The starting design is a 118-residue nanobody (VHH) modelled against a DUF5666 domain-containing protein from an Acidobacteriota bacterium. All structures and binding outcomes here are computed, and none has been checked by experiment.

Target sequence: MLLPAVAAAHGGMREIRGTIQKVDTDSVIVKRVDGNIEAVQLTPSTTYKVGNAAGSRRDLRAGSRVVVHFGRDGKALEIHLPPRK

Starting design: EVQLQESGGGLVQAGGSLRLSCAASGSISSIFAMGWYRQAPGKQREVVAVILSSGSTAYVDSVKGRFTISRDNAKNTVYLQMNSLKPEDTAVYYCNVDKIGEIIKTEWGKGTLVTVSS

Residues are numbered sequentially along each chain, not by an antibody scheme. The nanobody lies mainly across the target's strands. From CDR1, Phe32 rests on the target's Ser27, Ala39, Val40 and Gln41. In CDR2, Val50 meets the target's Ile37, Leu52 lies against Asp24 and Ile29, Ser54 hydrogen-bonds to Asp24, and Ala58 touches Ile29. From the framework, Val47 sits against the target's Asn36 and Ile37, and Asp61 forms a salt bridge with Lys31. Each variant is made from and compared with the template, meaning the best design so far, which is initially this one.

By the model's reckoning, the L52Y variant is a weaker binder than the template. The binder's Leu52 lies against the target's Asp24 and Ile29, whereas with tyrosine the complex has no reliable placement. A rigid ring with a polar tip may fit poorly where a branched aliphatic side chain meets the target's isoleucine.

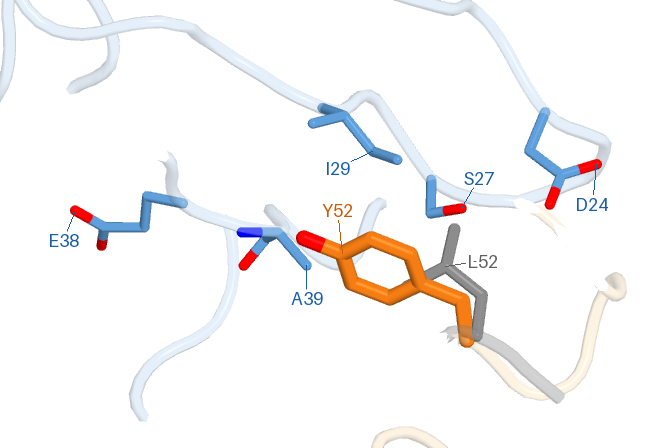
L52Y laid onto the template's pose near the target's Asp24, Ser27 and Ile29, with the old side chain gray, the new one orange and target residues blue. These views use one predicted model apiece and draw its polar contacts as dashes; the discussion ignores those that don't recur across predictions.

For L52S, predicted binding is weaker than the template's. Again the model cannot settle on a pose. Serine is too short and polar to replace leucine's hydrophobic contact with the target's Ile29, so together with tyrosine it suggests that this position needs a particular size and shape.

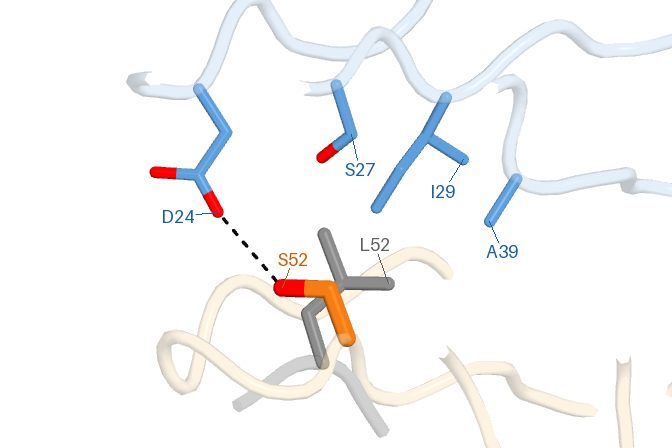
L52S with the target's Asp24, Ser27, Ile29 and Ala39.

The computed consequence of S56D is a loss in binding. Ser56, in CDR2, only grazes the target's Lys22 and Asp24, and the variant has no dependable pose. Aspartate could in principle pair with the lysine, but repulsion from Asp24 may outweigh that attraction.

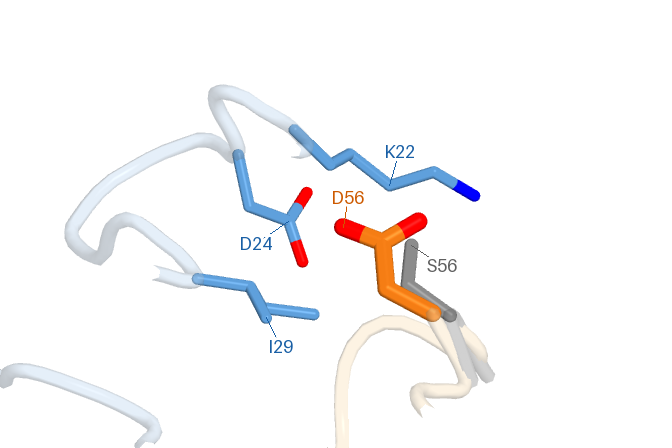
S56D laid onto the template's pose beside the target's Lys22, Asp24 and Ile29.

The sequence containing E102T is predicted to bind more tightly, and it becomes the template. In CDR3, Glu102 brushes the target's Asp73, while threonine lightly touches Arg14 instead. Neither contact is substantial, so the gain may come from removing a negative charge near an acidic target loop.

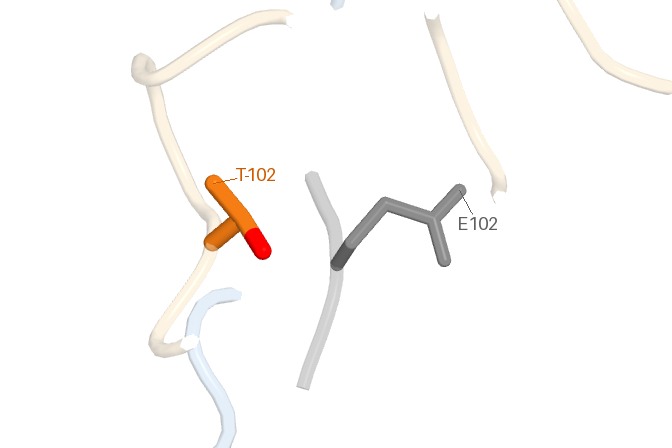
E102T, with no target residue close enough to be drawn.

I103P, in CDR3, strongly disfavors binding in the model. Ile103 skims the target's loop at Arg72, Asp73 and Gly74, and with proline the docking becomes uncertain. Such light contacts hardly explain so large a loss. Proline restricts the backbone and removes an amide hydrogen, which may not suit CDR3 as it sits in this template.

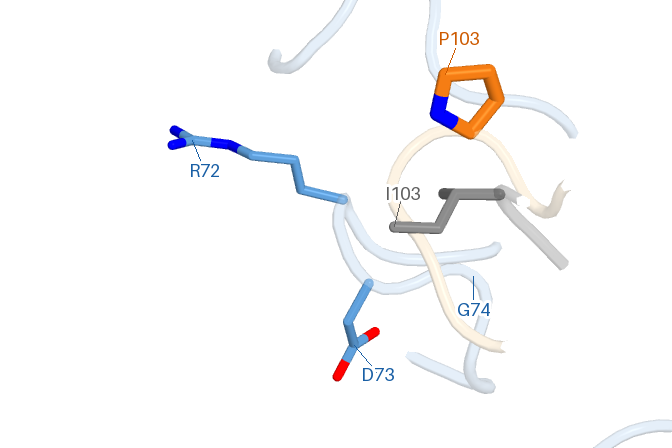
I103P laid onto the template's pose next to the target's Arg72, Asp73 and Gly74.

The model rates the S56I variant a much weaker binder than the template. Now that the template carries Thr102, its Ser56 hydrogen-bonds to the target's Asp24. Isoleucine cannot donate that bond and would put a hydrocarbon beside the carboxylate, which may be why no clear pose emerges.

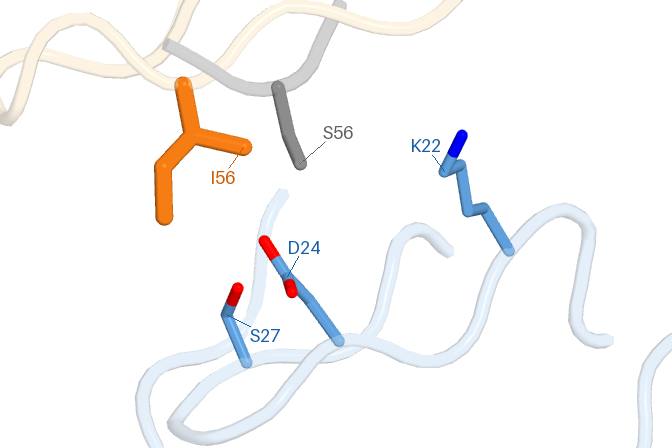
S56I with the target's Lys22, Asp24 and Ser27.

With S56H, computed binding is far weaker than the template's. The serine's bond to the target's Asp24 is given up, and the model finds no convincing arrangement. Histidine can donate a hydrogen bond too, so the short reach and small size of serine probably matter as well as its polarity.

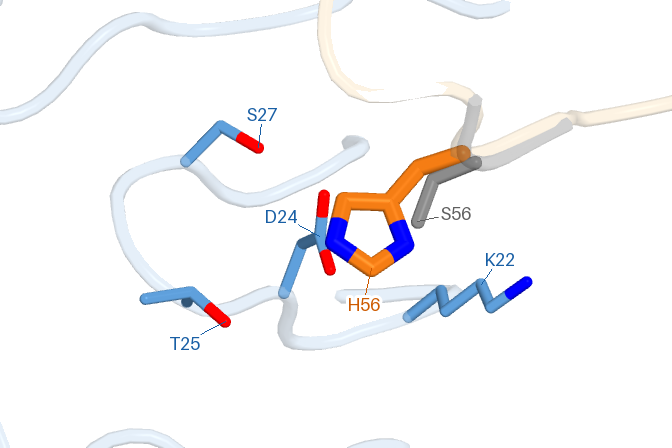
S56H laid onto the template's pose near the target's Lys22, Asp24, Thr25 and Ser27.

For G101E, the predicted consequence is a large loss in binding. Gly101, in CDR3, lies at the fringe of the target's Arg14, Glu38, Asp73 and Lys75, and the glutamate variant cannot be placed with confidence. This neighborhood carries both charges, and either repulsion from its acids or the added bulk could be responsible.

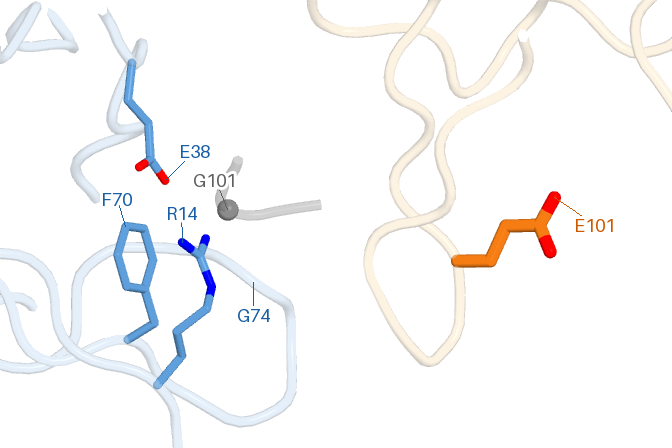
G101E laid onto the template's pose among the target's Arg14, Glu38, Phe70 and Gly74.

The sequence containing G101Q is expected to bind about as tightly as the template, which keeps Gly101. Glutamine makes only glancing contact with the target's Gln41, Asp73 and Lys75. Since it is nearly the size of glutamate but neutral, charge is the likelier cause of the loss with G101E.

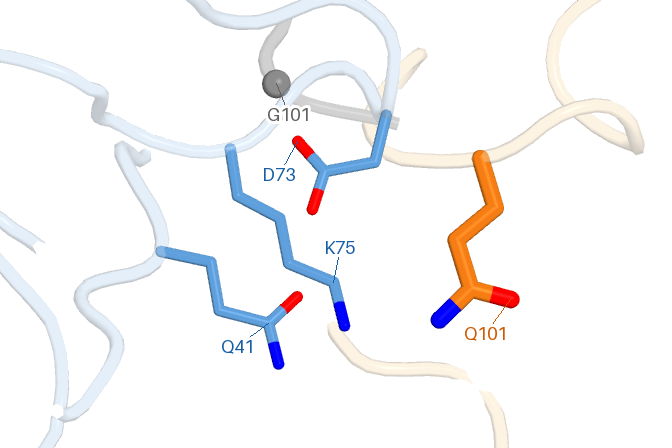
G101Q with the template laid onto the variant's pose, near the target's Gln41, Asp73 and Lys75.

A33G, in CDR1, is modelled as strongly disfavoring binding. Ala33 only just reaches the target's Ala39, yet removing its methyl group leaves the pose unresolved. That contact says little about the size of the loss, though glycine's flexibility might loosen the backbone next to the binder's Phe32.

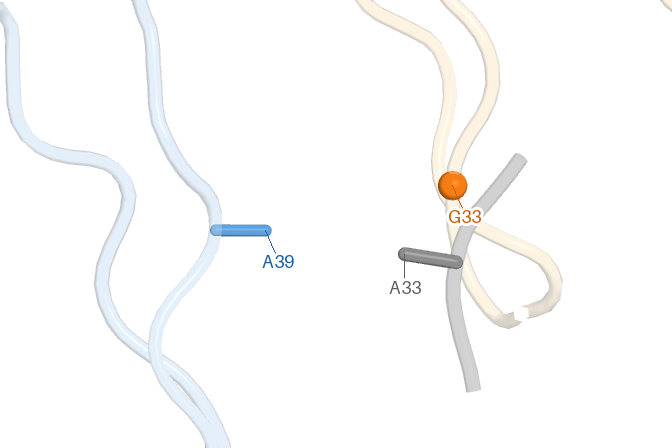
A33G opposite the target's Ala39.

By the model's estimate, the A33Y variant is a far weaker binder than the template. The faint touch on the target's Ala39 gives way to an uncertain complex. There may be no room for a ring here. Taken with glycine, this suggests that position 33 needs a side chain, but a small one.

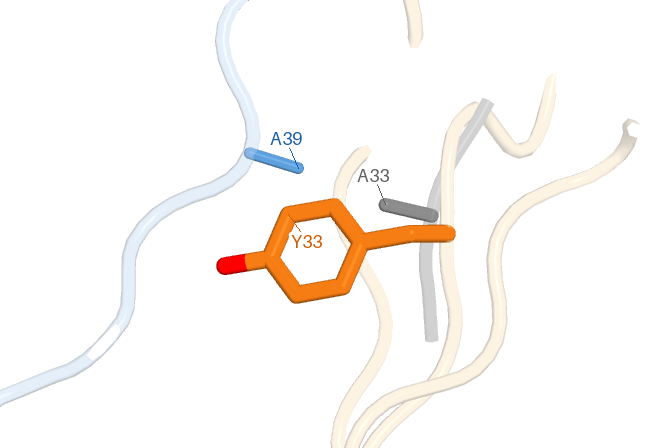
A33Y opposite the target's Ala39.

For T102H, predicted binding is on par with the template's, and Thr102 stays. Threonine's slight contact with the target's Arg14 is lost, and histidine makes no consistent contact of its own. That two such different residues serve equally supports the idea that E102T helps by removing the acid.

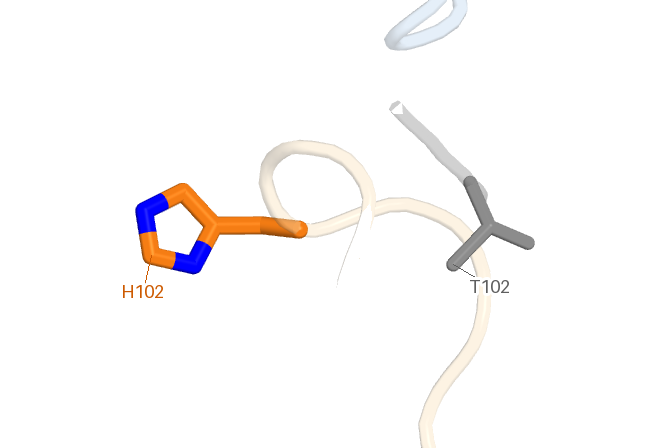
T102H with the template laid onto the variant's pose and no target residue near enough to draw.

Together, L52R, I100L and G101V bring a large computed loss in binding. In the template, Leu52 rests on the target's Ile29, Ile100 of CDR3 rests on Glu38, and Gly101 makes only marginal contacts. The variant has no trustworthy pose. A charged arginine replacing leucine against Ile29 is a plausible cause, but the three effects cannot be separated.

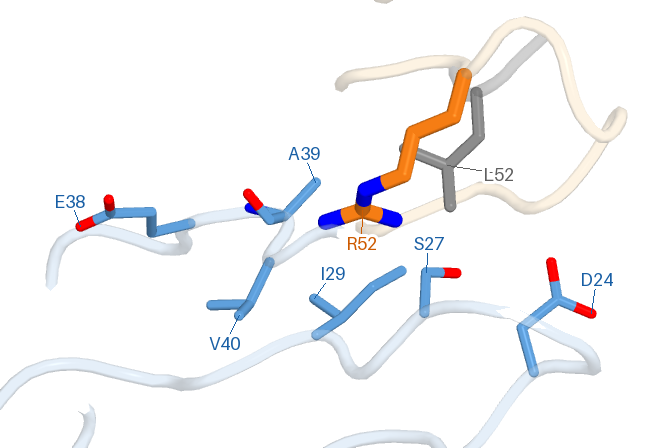
L52R, from the triple variant laid onto the template's pose, near the target's Asp24, Ser27, Ile29 and Glu38.

The sequence containing S54I is predicted to bind much more loosely. Ser54 hydrogen-bonds to the target's Asp24, and with isoleucine the model no longer docks the nanobody reliably. As at position 56, a small hydroxyl side chain seems to suit this carboxylate far better than a branched hydrocarbon.

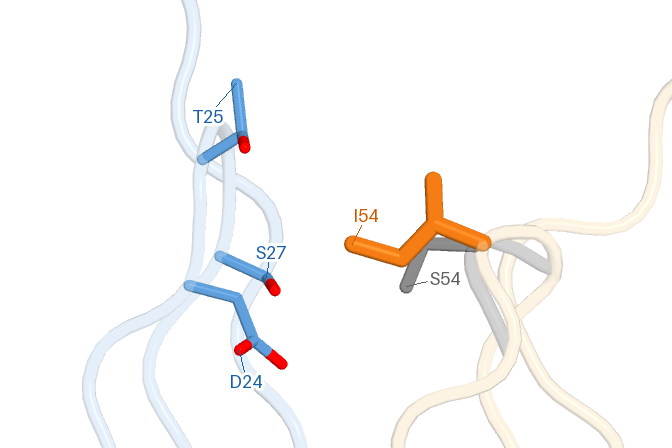
S54I with the target's Asp24, Thr25 and Ser27.

L52F, in CDR2, heavily disfavors predicted binding. Leucine's contact with the target's Ile29 is replaced by no well-defined pose. Phenylalanine is hydrophobic and lacks tyrosine's hydroxyl, so hydrophobicity alone appears insufficient. Both rings and the small serine do worse than leucine, which points to shape.

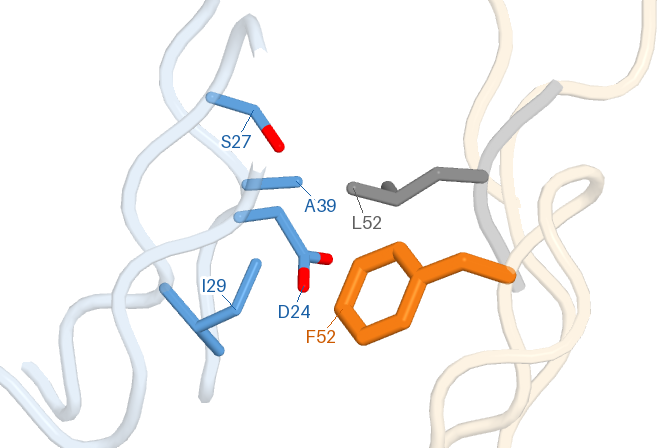
L52F with the target's Asp24, Ser27, Ile29 and Ala39.

In the model, the variant combining V50I, T57A and I103P is a far stronger binder, and it becomes the template with all three mutations. Val50 meets only the target's Ile37, while the longer Ile50 also reaches Ile29 and Glu38, plausibly filling space over the strands. In CDR2, Ala57 lacks the backbone hydrogen bond that Thr57 makes to the target's Lys22 and merely brushes Lys22 and Ile29. Pro103 settles against the target's Asp73, which Ile103 only skims.

Elsewhere, the binder's Leu52 regains contact with Asp24, Ser56 presses on Lys22, and the backbone of Gly101 hydrogen-bonds to Lys75, while Phe32 leaves Ala39. These shifts suggest that the nanobody sits a little differently. This variant cannot assign credit to any one mutation, but it shows that I103P, very costly alone, can belong to a much better design in another context.

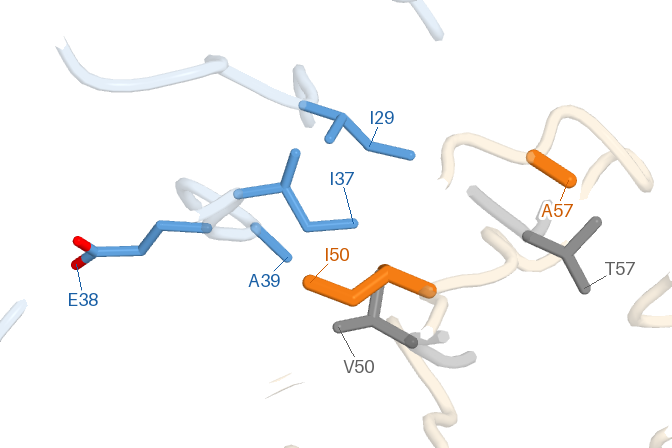
V50I and T57A with the target's Ile29, Ile37, Glu38 and Ala39.

With I100K, computed binding is stronger than the template's, and the mutation is carried forward. Ile100 now lies against the target's Gln41. Lysine keeps that contact and adds a salt bridge to Asp26. Its hydrocarbon stem can stand in for isoleucine while its charged tip reaches the acid, which probably accounts for the gain.

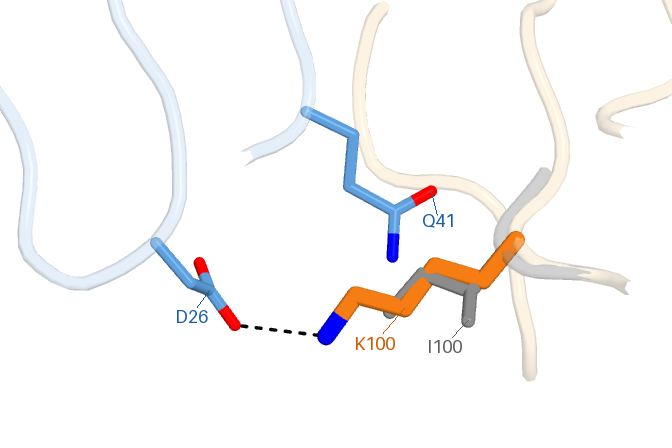
I100K with the target's Asp26 and Gln41.

The predicted consequence of S56I on this template is a large loss in binding. This time a pose is available to inspect. Isoleucine lies against the target's Lys22 and Asp24, but serine's hydrogen bond to Asp24 is gone. The binder's Ile50 also loses Ile29, and Lys100 loses both Asp26 and Gln41. A poor fit in CDR2 seems to disturb the interface as far away as CDR3.

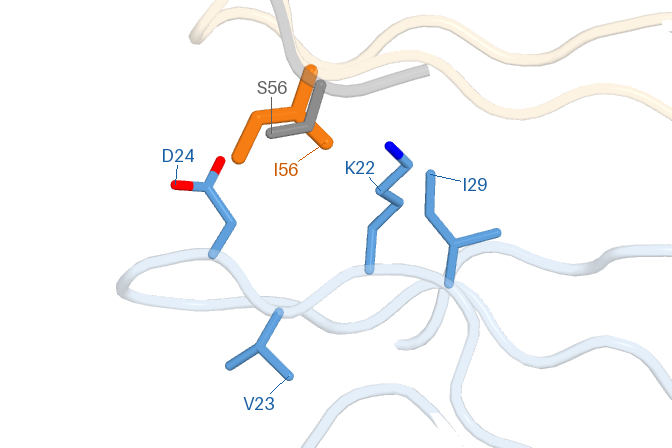
S56I with the target's Lys22, Val23, Asp24 and Ile29.

The sequence containing I50V is expected to bind more loosely, so Ile50 stays. Valine keeps the target's Ile37 but no longer reaches Ile29 or Glu38, and a new contact between the binder's Ala58 and Ile37 does not make up for it. This reversal isolates position 50 and indicates that isoleucine's extra carbon contributes, although it need not explain the whole gain of the triple mutation.

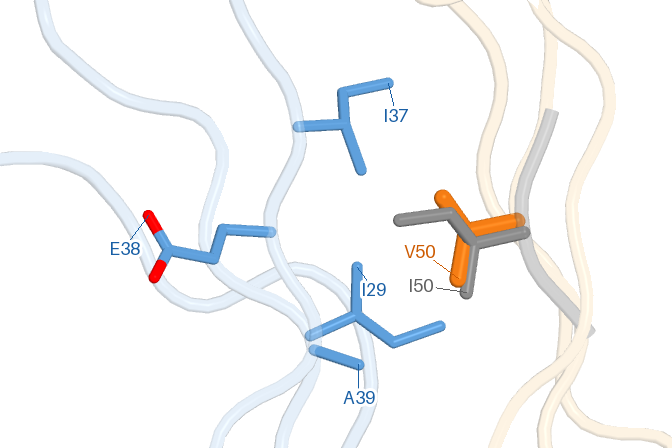
I50V with the target's Ile29, Ile37, Glu38 and Ala39.

The best design overall carries V50I, T57A, I100K, E102T and I103P. It is predicted to bind far better than the starting design, and its interface is modelled with confidence.

Final design: EVQLQESGGGLVQAGGSLRLSCAASGSISSIFAMGWYRQAPGKQREVVAIILSSGSAAYVDSVKGRFTISRDNAKNTVYLQMNSLKPEDTAVYYCNVDKKGTPIKTEWGKGTLVTVSS

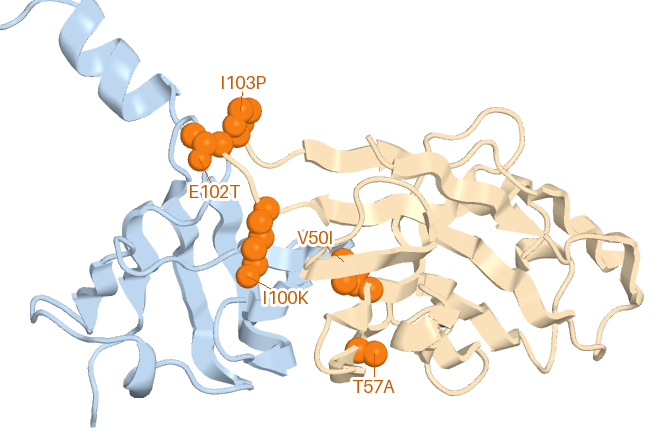
The final complex, with the target pale blue, the binder pale orange and the side chains that differ from the start as orange spheres.

The predictions favor a binder that covers the target's Ile29 and Ile37 with well-fitted aliphatic side chains: isoleucine at position 50 and leucine at 52, flanked by Val47 and Ala58. Beside that patch, the target's Asp24 is best served by small hydrogen-bond donors, the serines at 54 and 56. Salt bridges run from the binder's Lys100 to Asp26 and from its Asp61 to Lys31, and Phe32 rests on Gln41. Of these supporting residues, Phe32, Val47, Ala58 and Asp61 are never varied, so their importance is inferred from contacts alone.

In the favored design, CDR3 also holds the target's loop from Asp73 to Lys75. The binder's Thr102 and the backbone of Gly101 hydrogen-bond to Lys75, and Pro103 rests on Asp73. Ile104 lies against Gln41, Gly74 and Lys75 and makes a backbone-to-backbone hydrogen bond with Asp73.

The predictions argue against aromatic rings or serine at binder position 52, bulky replacements for the serines at 54 and 56, and glycine or tyrosine in place of Ala33. They also disfavor acidic side chains at 56, 101 and 102, each of which lies near a target carboxylate. Proline at 103 is favored only alongside the accompanying CDR2 changes, so it should not be transferred to another design by itself.